# Designing a minibinder against a Nudix hydrolase domain

The binder covers a broad face of the target built mostly from β-strands, with loops at its edges. Much of this face is greasy and aromatic, but histidines, arginines and acidic residues interrupt it, so a binder must offer both nonpolar packing and well-placed polar groups. The target is a Nudix hydrolase domain-containing protein, from a family best known for cleaving nucleoside diphosphate-linked compounds. The binder is a 72-residue minibinder. All the structures and binding outcomes here come from computation; none was measured.

Target sequence: MRWQVFGRRRVYGSEWVELWLDDVEIPGVGRVEHHVLRMPRACATAVVTDERGRFLLLYRHRFITGRWGWELPAGWVEAGEEPAAAIAREVEEETGWRPGRVEPLTEYFALTGISDARFHAFHVTGCTYVGEPRDAAEATRVEWLPEAEVVELLTGGQVSDGATQAALSYYLGPHRLAGG

Starting binder sequence: MTFEELLEKAQNGELKSYQDADRAMSEVFDEAQRTGDWSFMPNSKDPRDAIGFAAALAAVRAASGFGRRLRR

Computed backbone of the complex, before any changes:
Amino acid sequence: MRWQVFGRRRVYGSEWVELWLDDVEIPGVGRVEHHVLRMPRACATAVVTDERGRFLLLYRHRFITGRWGWELPAGWVEAGEEPAAAIAREVEEETGWRPGRVEPLTEYFALTGISDARFHAFHVTGCTYVGEPRDAAEATRVEWLPEAEVVELLTGGQVSDGATQAALSYYLGPHRLAGG
Amino acid sequence: MTFEELLEKAQNGELKSYQDADRAMSEVFDEAQRTGDWSFMPNSKDPRDAIGFAAALAAVRAASGFGRRLRR
């Protein structure tokens, strides 16, 4: 059943996130002002592989969740920038590896119950090492991991980031089954 | 109330309905608007910080039972 929206107003805005109140009628709940987070920019992330089938991952701590975990490279798509260009830039900045080929993998909204946060996921290959990561402040390790180890990280709960789980799981499962 | 207190209320089961959750959120944001103190909002080049904040708010709403599945 479609929720009816009667209006909306912005409560807060920065270049990273906007907080809105949408005046909605929710079936079974009633009329409410629903908090919505709108992201002015889309996000990009990449499953980065080499010719040996290894995956490029970062190990970092997230202060909001208080957890360590393995993550894919990711970043904001800037105004006027194509998502493929954004992820190429972010991979180099975060890992020190320059992509050779960037191909679309999938797209999704991360948290549709509260946000329009949108991810563009790519498969990245042909990387060349170009030096130390320029944006390494939060990452402890940047590593090429064999696929079997990546699967163990996923099944062992060491990938707590939803965007990383989504892109890796899509690549390892549906993408392969569909012949992509 | 503070953003931290909002999260604690949600964790402790103190928010019993969708309306309770959104009212508590409004208390946090109305205070921030009055004081100009938005320091708890994500301010980062990493989109995962903004997603984490959104997930925290989604969790507050979920703790009230809104959107909960009827089966386990």
């Amino acid at each position: 059943m479609r929720w009816q929206v009667f209006g909306r107003r912005r409560v807060y805005g920065s270049e990273w996130v906007e907080l809105w109140l949408d005046d909605v009628e929710i079936p079974g709940v009633g009329r409410v002002e629903h908090h919505v987070l709108r992201m002015p920019r889309a996000c990009a992330t990449a499953v980065v592989t080499d010719e040996r089938g290894r995956f490029l991952l970062l190990y970092r701590h997230r202060f909001i969740t208080g957890r360590w975990g393995w993550e894919l490279p990711a970043g904001w798509v800037e105004a006027g920038e194509e998502p493929a260009a954004a992820i190429a830039r972010e991979v180099e900045e975060e890992t020190g590896w320059r992509p050779g080929r960037v191909e679309p993998l999938t797209e999704y909204f991360a948290l549709t119950g509260i946000s329009d946060a949108r991810f563009h996921a790519f498969h990245v290959t042909g990387c060349t090492y170009v030096g130390e990561p320029r944006d390494a402040a939060e990452a402890t390790r940047v590593e090429w991991l064999p696929e079997a180890e990546v699967v163990e990280l996923l099944t062992g709960g060491q990938v707590s980031d939803g965007a990383t789980q989504a892109a890796l799981s899509y690549y390892l499962g549906p993408h392969r089954l569909a012949g992509g | 109330m503070t953003f931290e207190e909002l999260l604690e209320k949600a964790q402790n089961g103190e928010l019993k309905s969708y309306q309770d959750a959104d009212r508590a959120m409004s208390e946090v944001f109305d205070e921030a608007q009055r004081t100009g103190d938005w320091s708890f909002m994500p301010n980062s080049k990493d989109p995962r910080d903004a997603i984490g904040f959104a997930a925290a708010l989604a969790a507050v709403r979920a703790a009230s039972g809104f959107g909960r599945r009827l089966r386990r």

In the starting model, the binder's helix 2 lay over target strand residues such as Leu19, Ile26, Val32, His34 and His35. Its central loop, residues 38 to 46, ran past Val11, Tyr12, Trp16 and Trp76. Helix 3 crossed Leu37, Met39, Cys43, Trp76 and Phe119, and reached the charged residues Arg62, Glu71 and Asp161. Each mutant below was compared with the running best, which at the outset was this starting design.

## 1. A58Y

Assuming the binder acquired A58Y, the complex with the target was predicted to be less stable. Ala58, on helix 3, had only grazed the target's Ile114. The model gave no reliable placement for the tyrosine that replaced it. A likely reason is size: a bulky ring had to fit where a methyl group had been. The starting design remained the running best.

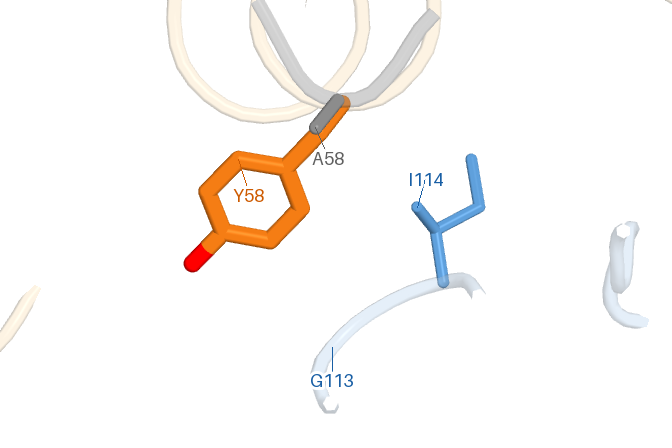
Close-up of A58Y near target residues Gly113 and Ile114, with the old side chain in gray, the new one in orange and the target's residues in blue. In every panel, a dashed line is a polar contact in that particular model; the text goes by what most predictions agree on, which may be fewer bonds.

## 2. R48L

I'd call R48L neutral for binding the target, as far as the prediction goes. Arg48, on helix 3, formed salt bridges with the target's Glu71 and Asp161 and hydrogen bonds to Thr164 and the backbone of Leu72, but it also sat close to the like-charged Arg62. Leu48 gave up all of that and packed on Arg62, Phe119 and Asp161 instead. Perhaps the new nonpolar contact, with the charge repulsion gone, offset the lost polar bonds. The substitution was not carried forward.

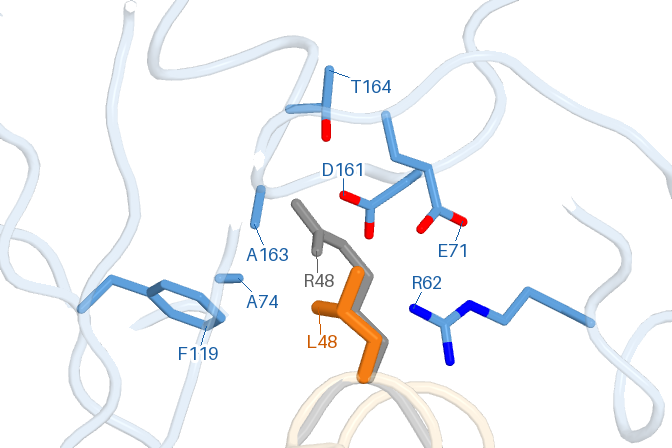
Close-up of R48L, with target residues including Arg62, Glu71, Phe119 and Asp161.

## 3. W38I

Following W38I, the binder was predicted to bind the target much less tightly. Trp38, in the central loop, had packed against the target's Val11 and Tyr12. The isoleucine had no dependable position in the model. Isoleucine is nonpolar too, but it is smaller and lacks an aromatic ring, so it probably could not replace the tryptophan's broad contact. The running best kept Trp38.

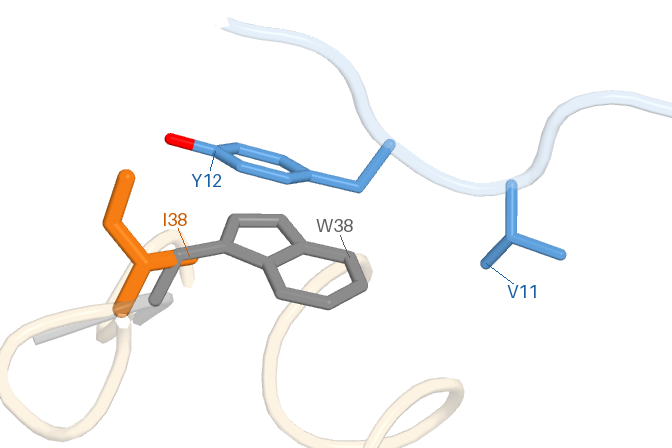
Close-up of W38I beside target residues Val11 and Tyr12.

## 4. Q33N/S44T

Under the Q33N/S44T variant, interaction with the target was predicted to be essentially unaffected. Gln33, on helix 2, had made only marginal contact with the target's Val11, and Asn33 made no lasting contact. In the loop, residue 44 bonded to Trp76 through its backbone, and the threonine kept that bond. This probably explains the small effect, although some contacts shifted elsewhere: Arg48, for example, lost its salt bridge with Asp161. Neither substitution was carried forward.

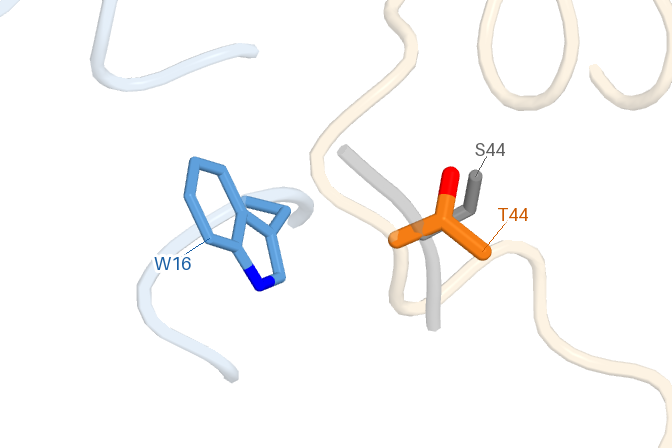
Close-up of S44T beside target residue Trp16.

## 5. A55L

With A55L applied, binding to the target was presumably reduced, according to the model. Ala55, on helix 3, had lightly touched the target's Leu111. A larger leucine might have been expected to strengthen that nonpolar contact, yet its position could not be modelled with confidence. Too much bulk for the space is a plausible cause, though the contacts do not prove it. Ala55 stayed in the running best.

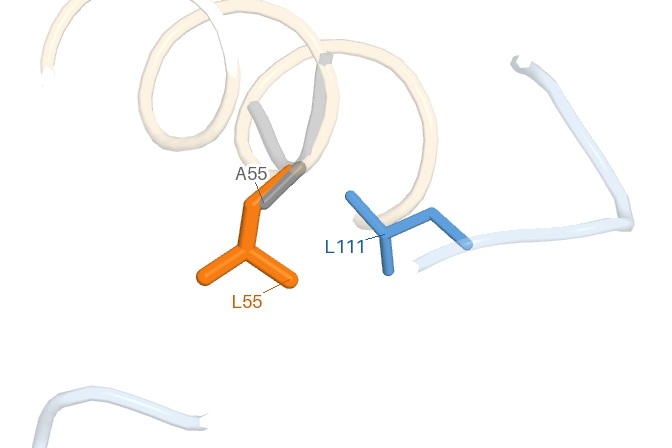
Close-up of A55L beside target residue Leu111.

## 6. F29Q

The F29Q variant, modelled in complex with the target, was seemingly a much weaker binder. Phe29, on helix 2, had packed on the target's Leu19 and His35. The glutamine found no trustworthy pose there. Exchanging an aromatic, nonpolar side chain for a polar one probably cost the packing against Leu19. Phe29 was retained.

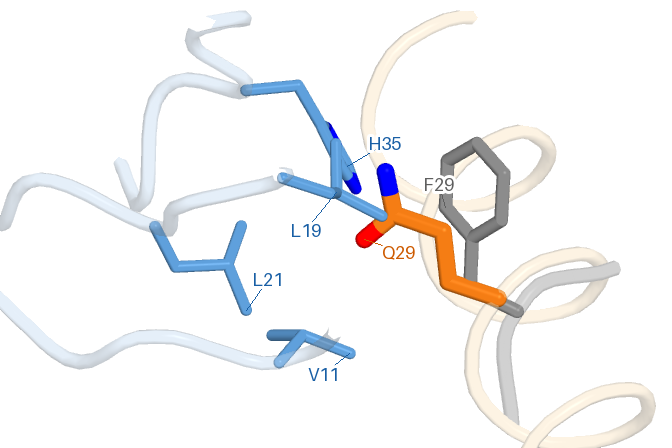
Close-up of F29Q, laid onto the earlier design's pose, with target residues including Leu19 and His35.

## 7. F29W/N43M

Assuming the binder acquired F29W/N43M, the complex with the target was predicted to be far less stable. Phe29 had packed on the target's Leu19 and His35, while Asn43, in the loop, had hydrogen-bonded to Trp16. Neither new side chain could be placed confidently. Methionine cannot replace asparagine's side-chain hydrogen bonding, which may have contributed, but the paired test cannot divide the loss between the two positions. Both original residues stayed.

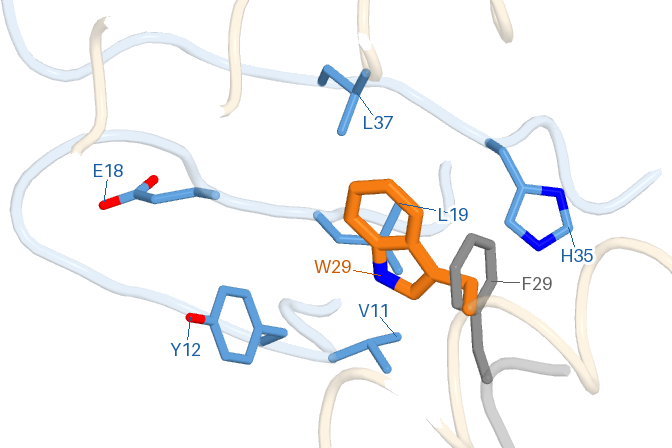
Close-up of F29W, laid onto the earlier design's pose, with target residues including Tyr12, Leu19 and His35.

## 8. A50R

I'd call A50R a clear loser for binding the target, by prediction. Ala50, on helix 3, had packed on the target's Met39 and Trp76. The model could not settle the arginine in its place. A long, charged side chain was probably a poor match for this largely nonpolar spot. The running best kept Ala50.

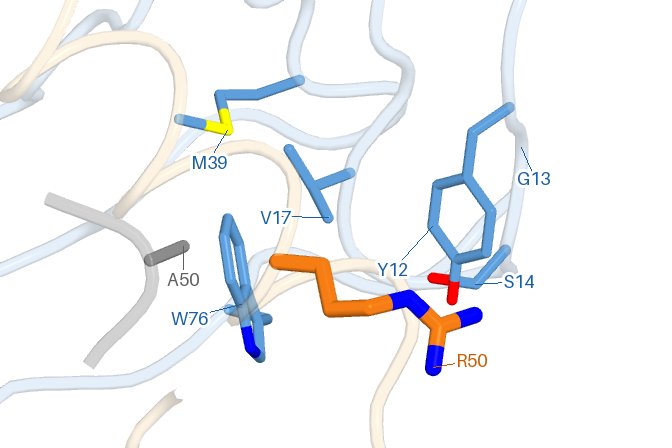
Close-up of A50R, laid onto the earlier design's pose, with target residues including Val17, Met39 and Trp76.

## 9. D49Q

Following D49Q, the binder was predicted to bind the target less tightly. Asp49, on helix 3, had formed a salt bridge with the target's Arg62. Gln49 had no well-defined pose. Glutamine is polar but uncharged, so it could not restore the salt bridge, and that is the likeliest source of the loss. Asp49 was kept.

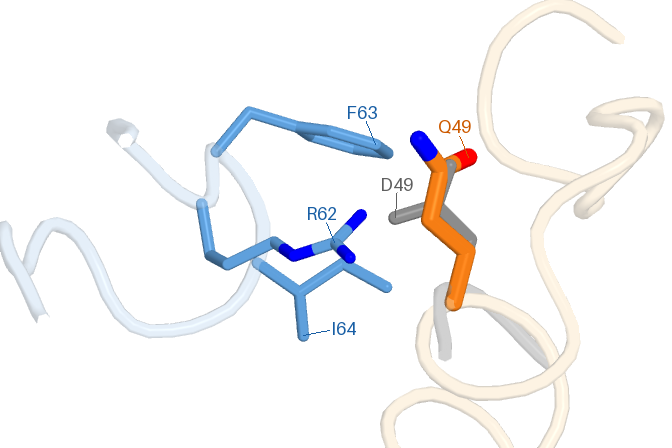
Close-up of D49Q, with target residues Arg62, Phe63 and Ile64.

## 10. P47K

Under the P47K variant, interaction with the target was predicted to be strongly disfavoured. Pro47, at the start of helix 3, had packed on the target's Cys43, Gly75 and Trp76. The lysine's placement was unreliable. Putting a flexible, positively charged chain where a compact nonpolar one had packed probably sacrificed that contact. The running best still carried Pro47.

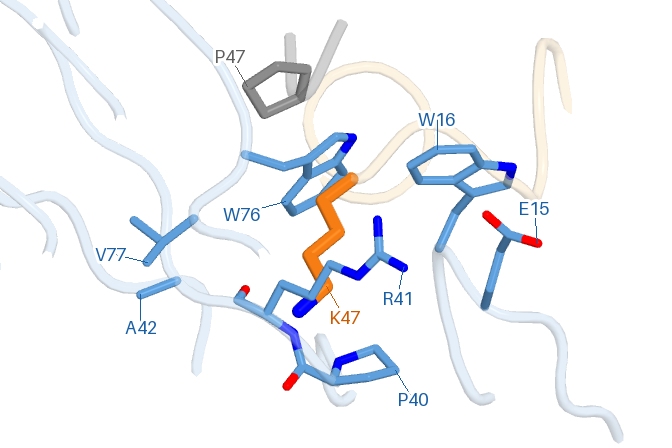
Close-up of P47K, laid onto the earlier design's pose, with target residues including Trp16 and Trp76.

## 11. M41L

With M41L applied, binding to the target was presumably much reduced, according to the model. Met41, in the loop, had packed on the target's Tyr12, whereas Leu41 could not be positioned with confidence. Both side chains are nonpolar and similar in size, so the contacts do not explain so large a drop. Met41 remained.

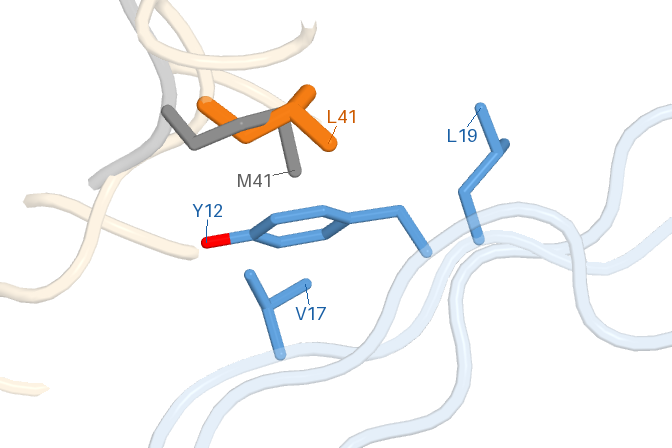
Close-up of M41L, with target residues Tyr12, Val17 and Leu19.

## 12. A50V/R61Y

The A50V/R61Y variant, modelled in complex with the target, was seemingly a much stronger binder. Val50 kept the contacts of Ala50 with the target's Met39 and Trp76 and added Val17. Arg61, also on helix 3, had packed on His34 and hydrogen-bonded to His34 and the backbone of His35. Tyr61 still packed on His34, added Ile114, and bonded to both the side chain and backbone of His35. The added nonpolar contacts probably helped, but the two effects were not separated. Elsewhere, Asn43 lost its hydrogen bond to Trp16. Both substitutions entered the running best.

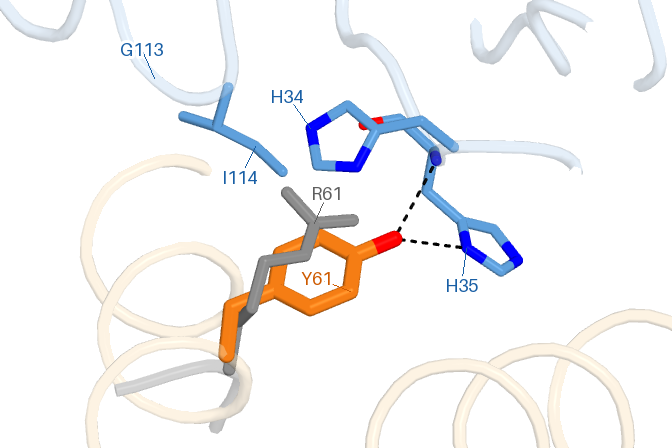
Close-up of R61Y, with target residues His34, His35, Gly113 and Ile114.

## 13. R48L

Assuming the binder acquired R48L, now alongside Val50 and Tyr61, the complex with the target was predicted to be more stable. Arg48 again gave up its salt bridges with the target's Glu71 and Asp161, along with its closeness to Arg62. Leu48 packed on Arg62, Ala74, Phe119 and Asp161, and the binder's Phe53 gained contact with Ile64. Nonpolar packing may have outweighed the lost polar bonds here. Why the same substitution had been neutral in the starting design is not settled by the contacts. Leu48 joined the running best.

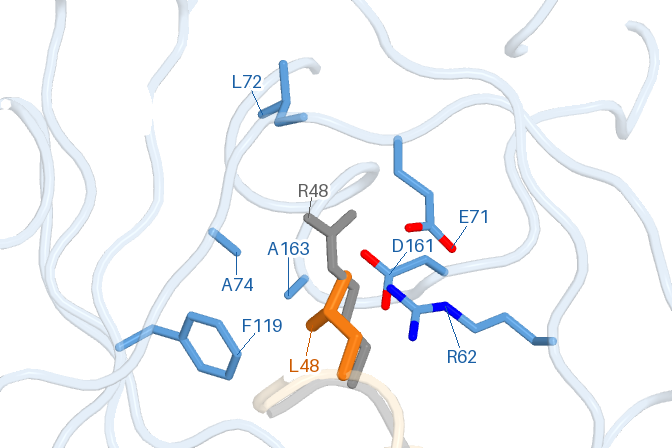
Close-up of R48L in the newer background, with target residues including Arg62, Ala74, Phe119 and Asp161.

## 14. F53Y

I'd call F53Y a loser for binding the target, by prediction. Phe53, on helix 3, had packed on the target's Leu37 and Ile64. Tyr53 kept Leu37 but lost Ile64. The ring was preserved, so the added polar hydroxyl was probably unwelcome among these nonpolar neighbours. Phe53 stayed in place.

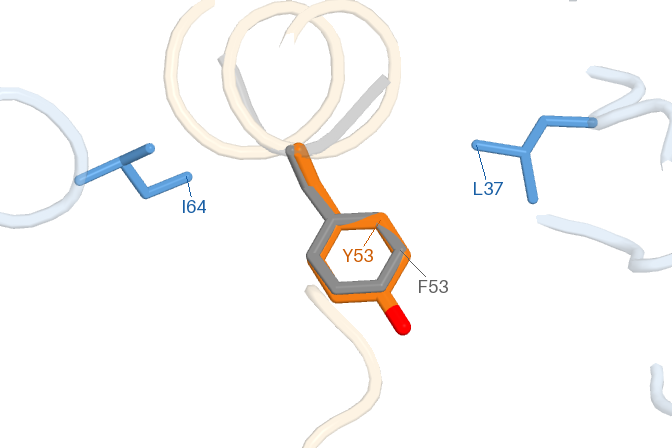
Close-up of F53Y beside target residues Leu37 and Ile64.

## 15. D22N

Following D22N, the binder was predicted to bind the target more tightly. Asp22, on helix 2, had hydrogen-bonded to the target's His35. Asn22 kept that bond and added one to the backbone of Glu33. The extra hydrogen bond, made by a side chain of nearly the same size, is the likely reason for the gain. Asn22 was carried forward with Val50, Tyr61 and Leu48.

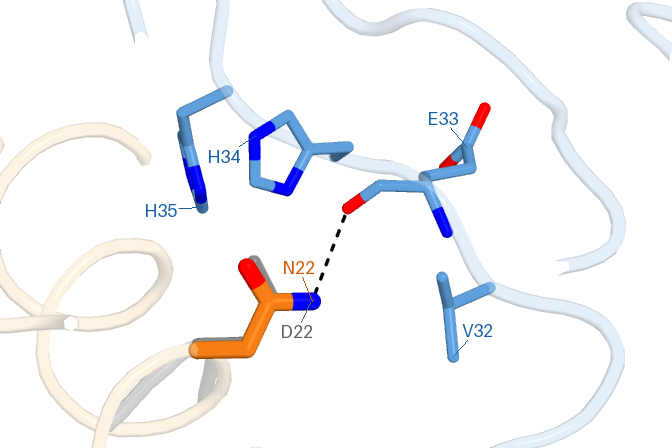
Close-up of D22N, with target residues Val32, Glu33, His34 and His35.

## 16. S44M/P47R

Under the S44M/P47R variant, interaction with the target was predicted to be strongly disfavoured. Ser44 had hydrogen-bonded through its backbone to the target's Trp16 and Trp76, and Pro47 had packed on Cys43, Ala74, Gly75 and Trp76. Neither replacement had a credible pose. A charged arginine was probably ill-suited to Pro47's packing site, in keeping with P47K, but the share due to S44M is unknown. Both original residues were retained.

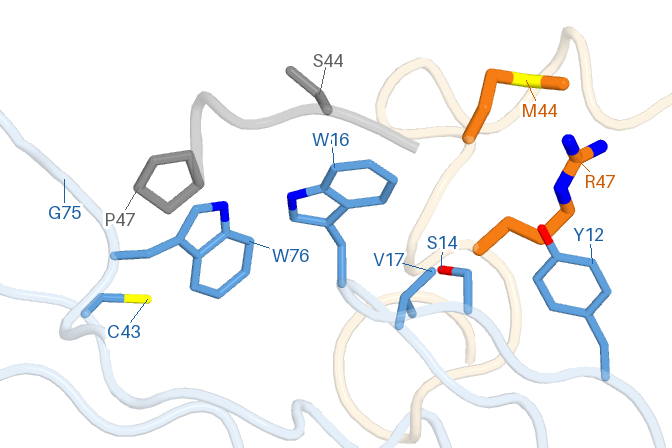
Close-up of S44M/P47R, laid onto the earlier design's pose, with target residues including Trp16, Cys43 and Trp76.

## 17. F53N/L57V

With F53N/L57V applied, binding to the target was presumably much reduced, according to the model. Phe53 had packed on the target's Leu37 and Ile64, and Leu57, one helical turn further along, on Leu37 and Ile114. Neither new side chain was placed reliably. Polar Asn53 probably suited its nonpolar neighbours poorly, while the smaller Val57 may also have cost contact. The pair does not reveal which mattered more. Phe53 and Leu57 stayed.

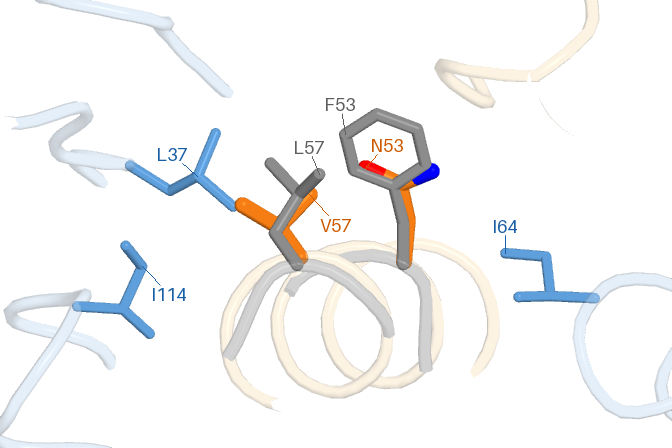
Close-up of F53N/L57V, with target residues Leu37, Ile64 and Ile114.

## 18. I51M/F66V

The I51M/F66V variant, modelled in complex with the target, was seemingly no different as a binder. Ile51, on helix 3, had packed on the target's Phe119; Met51 kept that contact and added Leu111 and Ala117. Phe66, in the C-terminal loop, had packed on Trp3 and Ile26, and Val66 held neither steadily. Nonpolar gains at one position may have balanced losses at the other, but the pair cannot confirm it. Neither substitution was adopted.

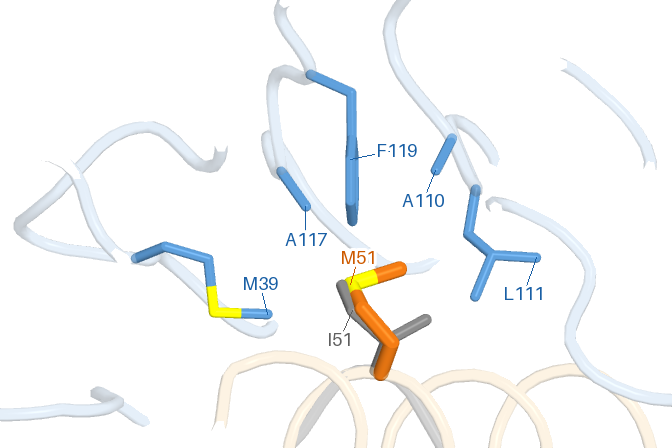
Close-up of I51M, with target residues including Leu111, Ala117 and Phe119.

## The best design

The overall best was the running best after D22N. It differs from the starting design by D22N, R48L, A50V and R61Y, and was predicted to bind far better. Its modelled interface is confident, though whether it binds in reality is unknown.

Final binder sequence: MTFEELLEKAQNGELKSYQDANRAMSEVFDEAQRTGDWSFMPNSKDPLDVIGFAAALAAVYAASGFGRRLRR

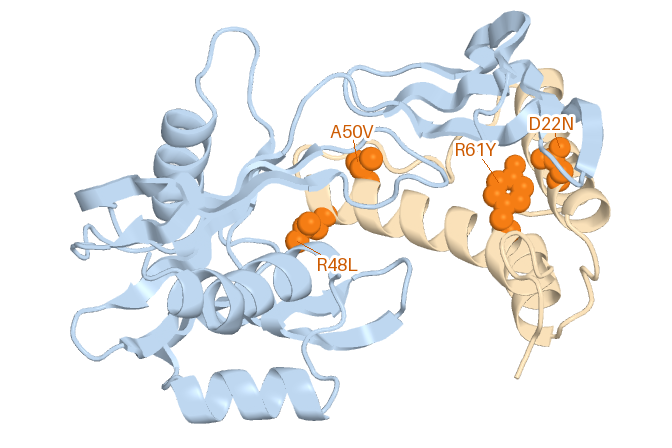
The whole final complex, with the target in pale blue, the binder in pale orange and the side chains that differ from the start as orange spheres.

## What this target wants from a binder

The predictions favor a nonpolar helix 3 fitted closely to the target's strands. Position 53 wants phenylalanine against Leu37 and Ile64: even a tyrosine hydroxyl was predicted to hurt. Position 50 suits a small nonpolar side chain near Val17, Met39 and Trp76; arginine fared badly, while valine belonged to a strongly favoured pair. Position 47 is best left as proline, since lysine alone, and arginine alongside S44M, were both predicted to weaken binding greatly. Positions 55 and 58 favor alanine over the larger side chains tried.

Polar groups pay where they have a definite partner. Asp49 should keep its negative charge opposite Arg62. Asn22 is preferred for its hydrogen bonds to His35 and the backbone of Glu33. Tyr61 combines packing on His34 and Ile114 with hydrogen bonds to His35, although its benefit was never separated from that of Val50. At position 48, leucine was favored only once Val50 and Tyr61 were present, so its value seems to depend on its surroundings.

In the loop, Trp38 and Met41 should stay to cover Val11, Tyr12 and their neighbours, even though the penalty for leucine at 41 remains unexplained. Phe29 on helix 2 should also stay: glutamine was strongly disfavoured there, while tryptophan was tested only together with N43M. Q33N/S44T and I51M/F66V each looked neutral as pairs, which hints at tolerance but could hide opposing effects. Above all, the predictions advise against placing charge in the nonpolar patch around Trp76, or adding bulk where helix 3 has only an alanine's worth of room.